Designing a minibinder against an MmcQ/YjbR family DNA-binding protein

The target is an MmcQ/YjbR family DNA-binding protein from Pseudomonadota.

Target sequence: MARPRPAPDFEPQRALAAALPGATEDIKWGADLVYSVGGKMFCVFLLEAGRAATCSFKVDDERFLELTGVPGVIPAPYLARAKWVQVGRVHGLAGADLDALVRSSHALVASRLTKKLQRDIGISTGETTRPCRPAAEPGPHGERTVKA

Starting binder: GPPRLGFLASQEGLSFEVVGAIIRARLRFALREAQRELAEAIERGDPEAVAKYRAQEALAREFLDRASALIERGENPPEVVEEYMMRVLESDQ

Co-folded model of the target and the binder:
């Protein structure tokens, strides 16, 4: 008949982290699946029986208290001073919000890399005073008009 | 469920003795990982990897020694591990 379903895991967030620009993967300390950009960690999954049991990442300083007030979200062990949070399998975040937080962690960590490294990885701020647009992002419409 | 023994596992409700054992085990594992990676980097002749894994080995050794000394004195090591993790965040992985 019906088999018990496995508990929800963080596979969508793992796949997202793996796909972010410049992401590299490593297993550290035997059980932590670590994603880094420019050599600096931005997202860590605690593995239990080959599945991600938690998802940990850096958040904006200004959001730390708000986020750690959400059920199932705690200051990351040993990393609270750096404003990392840890999300358990039972938690109060919508999946889209969790995805946005993983993207935000990647951006926060990447922003500390040199501008040259950011360009080499394909990460662009888009707000420089110089005309600096990645060649890989032409608009599908070509040009834009300013009139409605 | 099973005990939460991963490095970033929550420590809520765990005794000093259990937390100390976890911390020491994870630092020992980090040291052994760095030693294995260093040996492999030397074998393949990759000087950038050698420098990285020597730094990781030295860091893990320093903090394993510090945590072990605290544990042997009956003292709580979590501040030492927090310092280790701050150093890890600043280091190349």
């Amino acid at each position: 008949m019906a088999r018990p379903r496995p508990a929800p895991d963080f596979e969508p967030q793992r796949a997202l982290a793996a796909a972010l620009p410049g992401a590299t993967e490593d297993i550290k300390w035997g059980a932590d699946l670590v994603y880094s950009v420019g050599g600096k960690m931005f997202c860590v999954f605690l593995l239990e029986a080959g599945r991600a049991a938690t998802c940990s990442f850096k958040v904006d300083d200004e959001r730390f208290l708000e986020l750690t007030g959400v059920p199932g979200v705690i200051p990351a062990p040993y990393l609270a001073r750096a404003k990392w949070v840890q999300v358990g399998r039972v938690h109060g975040l919508a999946g889209a919000d969790l995805d946005a937080l993983v993207r935000s962690s990647h951006a926060l960590v990447a922003s500390r890399l040199t501008k040259k490294l950011q360009r080499d990885i394909g990460i662009s701020t888009g707000e420089t005073t110089r005309p600096c647009r990645p060649a890989a992002e032409p608009g599908p419409h070509g040009e834009r008009t300013v009139k409605a | 469920g099973p005990p939460r023994l991963g490095f970033l596992a929550s420590q809520e409700g765990l005794s000093f003795e259990v937390v100390g054992a976890i911390i020491r085990a994870r630092l020992r594992f980090a040291l052994r990982e760095a030693q294995r990676e260093l040996a492999e980097a030397i074998e393949r002749g990759d000087p950038e990897a050698v420098a990285k894994y020597r730094a990781q080995e030295a860091l893990a050794r320093e903090f394993l020694d510090r945590a072990s000394a605290l544990i042997e004195r009956g003292e709580n090591p979590p501040e030492v591990v927090e310092e280790y993790m701050m150093r890890v965040l600043e280091s190349d992985q």

All structures and binding effects described here are predicted by computation, not measured at the bench.

1. The first variant combines Q56Y and S91N. Binder Gln56, in helix 2, hydrogen-bonds to target Lys28, while loop residue Ser91 grazes target Gly39 and Lys40. The variant shows far poorer predicted binding, so the starting design remains the current lead. No reliable bound arrangement emerges, leaving the cause unclear.

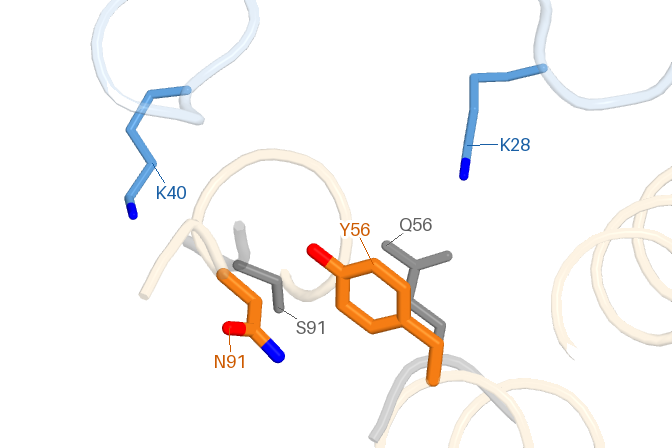
Q56Y and S91N overlaid on the earlier pose near target Lys28 and Lys40, with old side chains gray, new ones orange and target residues blue. Dashes in these pictures mark polar contacts in a single prediction; the text goes by what most predictions agree on, which may be fewer bonds.

2. F7R and A9Q alter the binder's N-terminal loop, where Phe7 rests against target Trp29 and Tyr78, and Ala9 brushes target Leu46 and Pro77. Modelled binding is severely impaired. Neither new residue keeps a stable contact, and neighboring Leu8 lets go of target Val44, Leu79 and Gln86. Binder Arg26 gains a salt bridge to target Asp32, but the more polar loop probably fits this hydrophobic surface poorly.

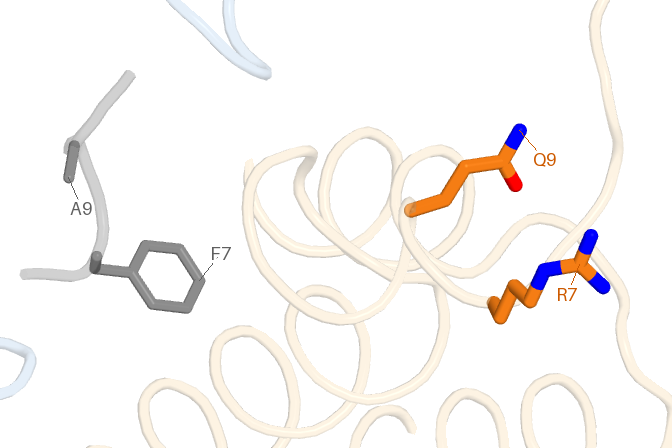
F7R and A9Q, with the old binder overlaid on the new pose and no target residue in drawing range.

3. F7M and S10P change the same loop, replacing Phe7, which contacts target Trp29 and Tyr78, and Ser10, which skims target Pro77. The pair is predicted to help and becomes the current lead. Met7 keeps both aromatic partners and adds a backbone hydrogen bond to target Asp32, while Pro10 makes only glancing contacts. Flexible methionine may let the backbone settle, or proline may stiffen the loop.

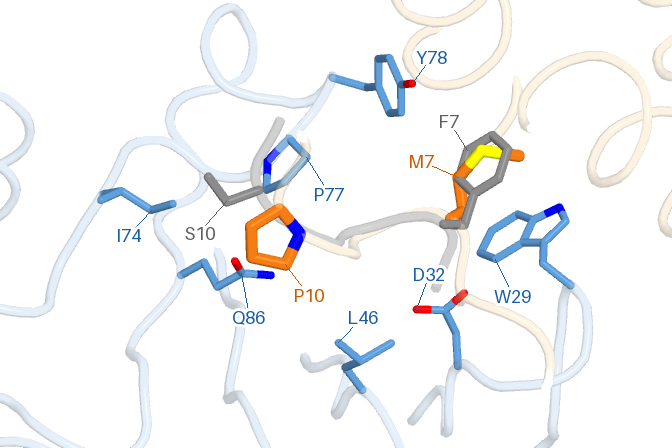
F7M and S10P beside target Trp29, Asp32, Pro77 and Tyr78.

4. Next come Y84F and Q93W. Tyr84, in helix 3, hydrogen-bonds to and leans on target Trp29. Terminal Gln93 contacts target Lys28 and Met41 and pairs backbones with target Gly39. This binder is expected to engage much less tightly than the current lead. Phe84 has no lasting contact, and Trp93 lies against target Lys28 and Trp29. Binder Met7 loses target Tyr78, and binder Asp92 loses its salt bridge to target Lys40. The missing hydroxyl or the bulkier tail could be responsible.

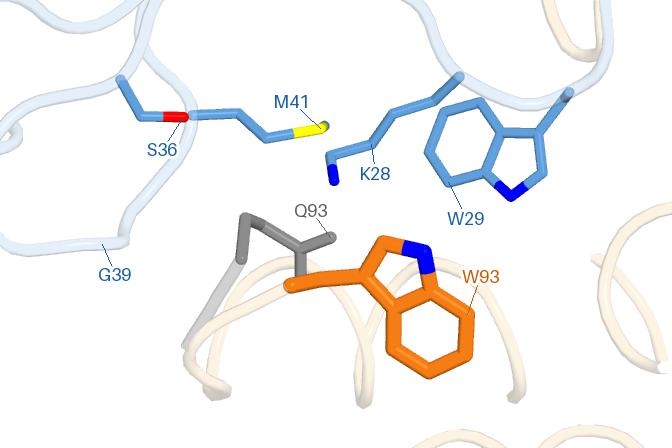
Q93W among target Lys28, Trp29, Gly39 and Met41.

5. R26Y and M85R replace Arg26 of helix 1, which only approaches target Trp29 and Tyr78, and Met85 of helix 3, which nestles among target Trp29, Tyr78 and Leu79. Versus the current lead, the variant is predicted to bind far worse. The complex cannot be modelled with confidence. Burying a charge among those hydrophobic side chains is a plausible cause, though M85R is not tested alone.

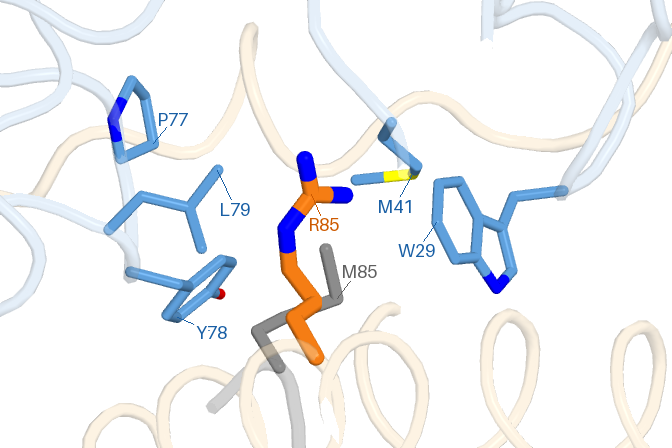
M85R overlaid on the earlier pose, near target Trp29, Tyr78 and Leu79.

6. L8D comes with Q93H. Leu8 sits against target Val44 and Leu79, with backbone hydrogen bonds to target Asp32 and Gln86, while Gln93 contacts target Lys28, Gly39 and Met41. The variant shows much poorer computed binding. His93 retains the latter two partners, but Asp8 loses leucine's contacts and the loop rearranges, moving binder Met7 onto target Val44. A carboxylate probably cannot fill leucine's greasy site.

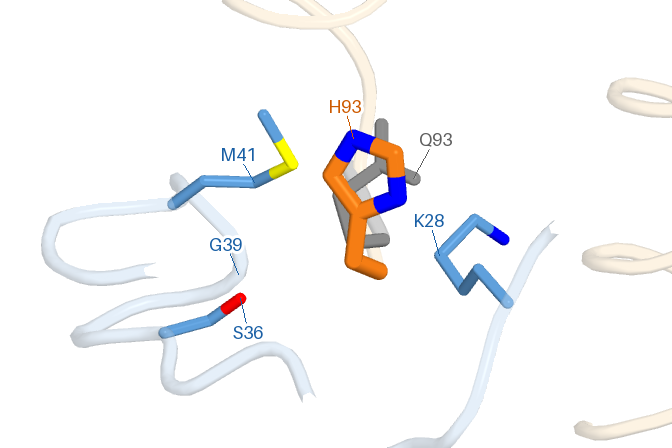
Q93H near target Lys28, Gly39 and Met41.

7. L8S and E90Q replace that same leucine, lodged against target Val44 and Leu79, and Glu90 of helix 3, which grazes target Lys40. Modelled binding is heavily impaired. Gln90 gains a backbone hydrogen bond to target Lys40, but Ser8, like Asp8, merely brushes target Leu46 and Tyr78. Since charged and neutral replacements fare alike, lost hydrophobic bulk is the likely common cause.

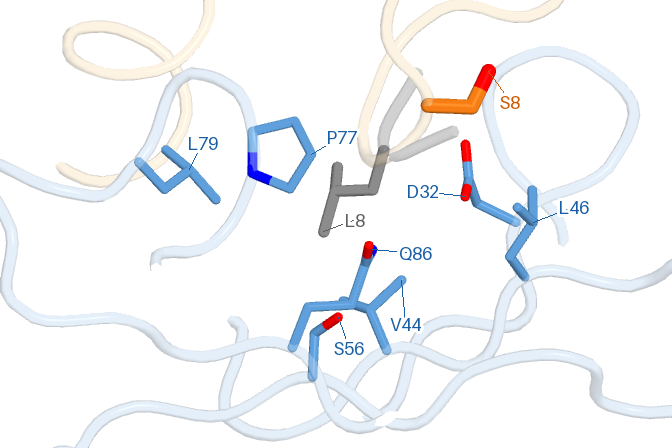
L8S with target Asp32, Val44, Leu79 and Gln86.

8. Y84V and E90W replace Tyr84, a hydrogen-bonding partner of target Trp29, and Glu90, at the fringe near target Lys40. The change is predicted to hurt badly. No dependable pose is found, so contacts offer no explanation, although valine lacks both tyrosine's reach and its hydroxyl.

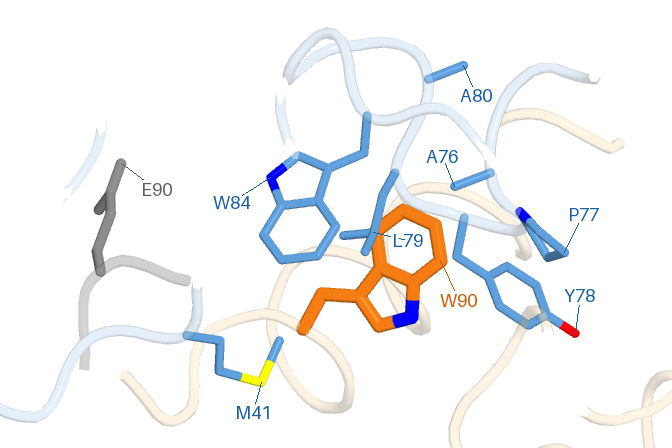
E90W overlaid on the earlier pose, with target Met41, Tyr78, Leu79 and Trp84.

9. F29Y and P78D replace Phe29 of helix 1, which lies against target Trp29 and Gly30, and Pro78 of helix 3, which skims target Tyr78. This binder is expected to engage more tightly and becomes the current lead. Tyr29 keeps the same partners, while Asp78 now rests against target Tyr78. That closer fit may explain the gain, but the swaps cannot be separated.

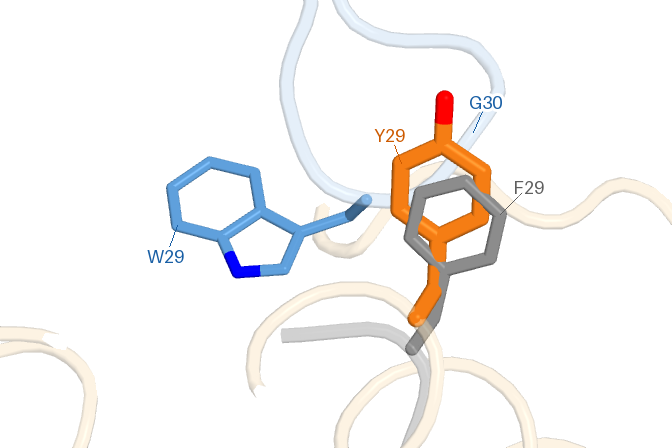
F29Y beside target Trp29 and Gly30.

10. D78F and E82N alter helix 3, where Asp78 contacts target Tyr78 and Glu82 forms a salt bridge with target Arg81. The variant is predicted to bind about as well as the current lead, which is kept. Both new residues touch target Tyr78, and binder Pro10 and Arg26 pick up contacts with target Thr54 and Trp29, respectively. The salt bridge appears dispensable, or these gains offset its loss.

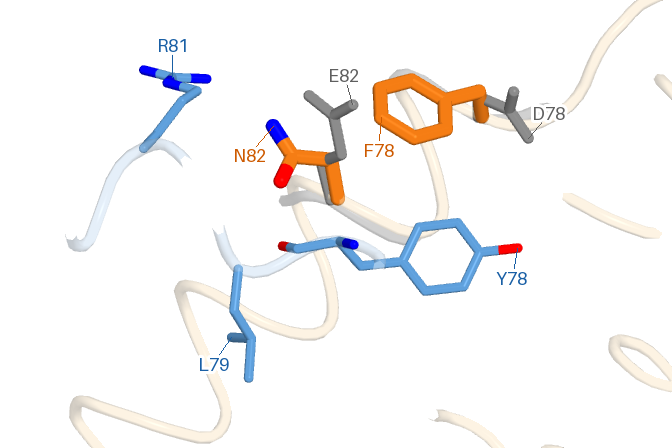
D78F and E82N near target Tyr78, Leu79 and Arg81.

11. V88L and E90M replace Val88 of helix 3, which fits against target Trp29 and Met41, and Glu90, lightly touching target Lys40. The variant shows far poorer predicted binding. Leu88 keeps only target Trp29. Met90 gains a backbone hydrogen bond to target Lys40, but binder Asp92 loses its salt bridge there and Gln93 releases target Lys28. The larger leucine may displace the binder's tail.

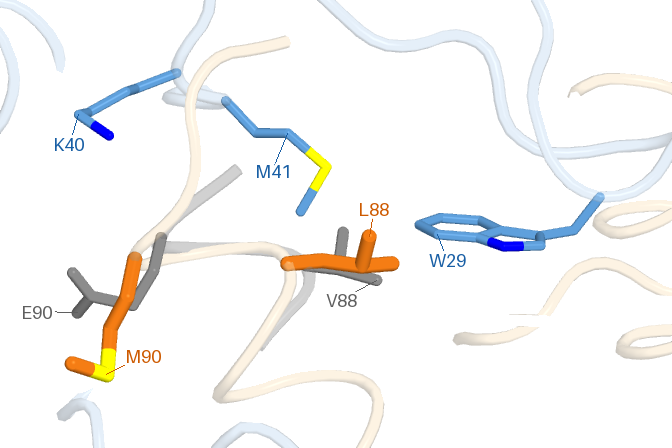
V88L and E90M with target Trp29, Lys40 and Met41.

12. D78M and V81F replace two helix 3 residues that lean on target Tyr78. Modelled binding is impaired. Both replacements keep that contact, but binder Tyr84 and Met85 come away from target Trp29. Since position 78 accepted a large ring in variant 10, Phe81 is the likelier cause, perhaps propping the helix off the surface.

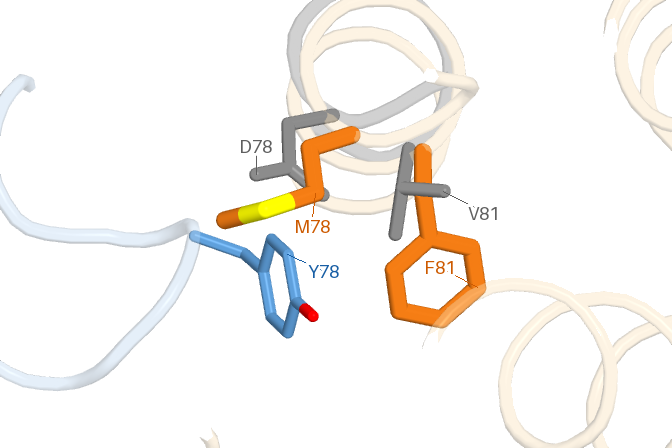
D78M and V81F beside target Tyr78.

13. M7V and Y84F replace Met7, which contacts target Trp29, Tyr78 and Asp32, and Tyr84, hydrogen-bonded to target Trp29. The pair is predicted to hurt. Val7 keeps only the backbone bond to target Asp32, and Phe84 scarcely reaches target Trp29. Valine is probably too short, and the Tyr84 hydroxyl again seems useful.

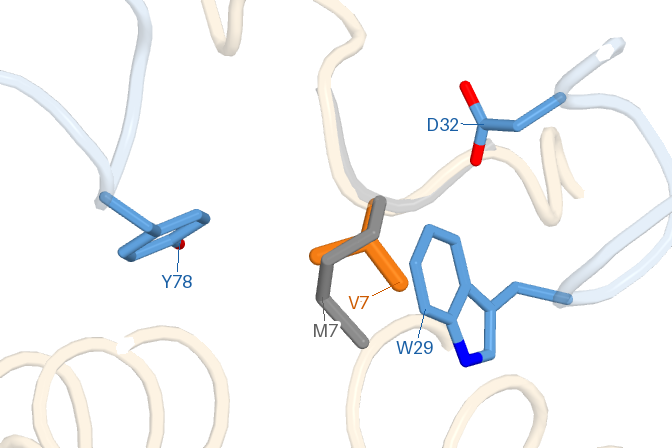
M7V near target Trp29, Asp32 and Tyr78.

14. Y29L and E90Q replace Tyr29, which covers target Trp29 and Gly30, and Glu90, at the edge of target Lys40. This binder is expected to engage about as tightly as the current lead, which stays. Leu29 keeps target Trp29, Gln90 remains peripheral, and binder Leu8 gains a backbone hydrogen bond to target Asp32. The tolerance of E90Q here points to L8S as the cause of the drop in variant 7.

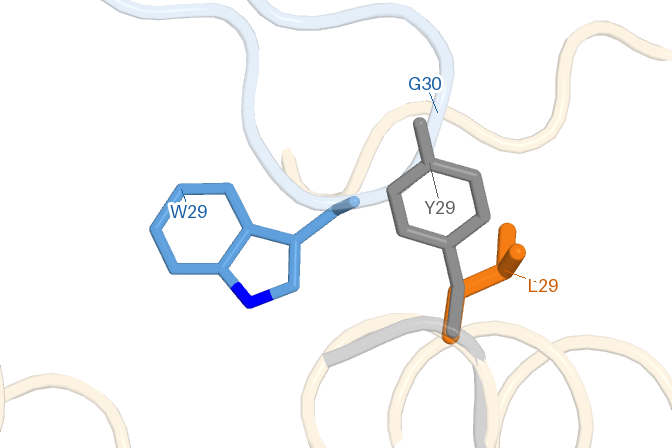
Y29L beside target Trp29 and Gly30.

15. Y29Q and Q93F replace Tyr29, on target Trp29 and Gly30, and Gln93, which contacts target Lys28, Gly39 and Met41. Predicted binding is roughly equal, and the current lead is retained. Gln29 keeps both partners, while Phe93 preserves the backbone pairing with target Gly39 and also reaches target Trp29. Binder Asp92 loses its salt bridge and Asp78 its contact, but new backbone hydrogen bonds from binder Glu90 and Ser91 to target Lys40 may compensate.

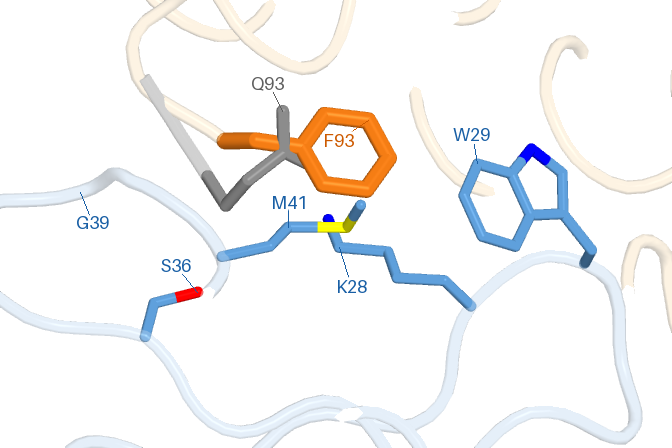
Q93F among target Lys28, Trp29, Gly39 and Met41.

16. G6A and Y29F replace loop residue Gly6, which skims target Trp29, Ala31, Asp32 and Leu46, and Tyr29, on target Trp29 and Gly30. The variant shows poorer predicted binding. Ala6 settles against target Ala31 and Leu46, and Phe29 keeps tyrosine's partners, so the contacts do not explain the drop. Given the tolerance at position 29, the loop may need glycine's flexibility.

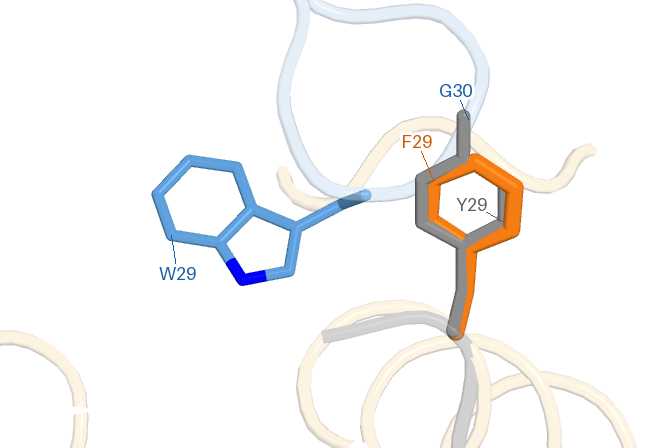
Y29F beside target Trp29 and Gly30.

The best design overall is variant 9, carrying F7M, S10P, F29Y and P78D. It is predicted to bind far better than the starting design, with a confidently modelled interface.

Final binder: GPPRLGMLAPQEGLSFEVVGAIIRARLRYALREAQRELAEAIERGDPEAVAKYRAQEALAREFLDRASALIERGENPDEVVEEYMMRVLESDQ

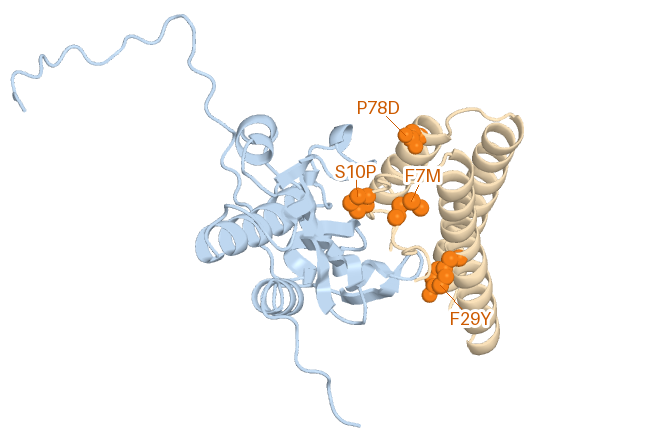
The whole final complex, with the target pale blue, the binder pale orange and the side chains changed from the start as orange spheres.

The predictions favor a binder that covers target Trp29, Tyr78 and Leu79 with well-fitted hydrophobic side chains, though paired swaps make each assignment an inference. In the N-terminal loop, they favor glycine at 6, a long nonpolar residue such as methionine at 7, leucine at 8 and proline at 10. In helix 3, they favor compact valines at 81 and 88, methionine at 85, and tyrosine at 84 to hydrogen-bond with target Trp29. Binder Met86 and Leu89, never varied, extend this surface to target Ala82 and Trp84.

Binder positions 29, 78, 82 and 93 appear more forgiving, and the salt bridges to target Arg81 and Lys40 seem replaceable when other contacts form. The predictions argue against polar or charged residues at 7, 8 and 85, extra bulk at 81 and 88, and removing the hydroxyl at 84.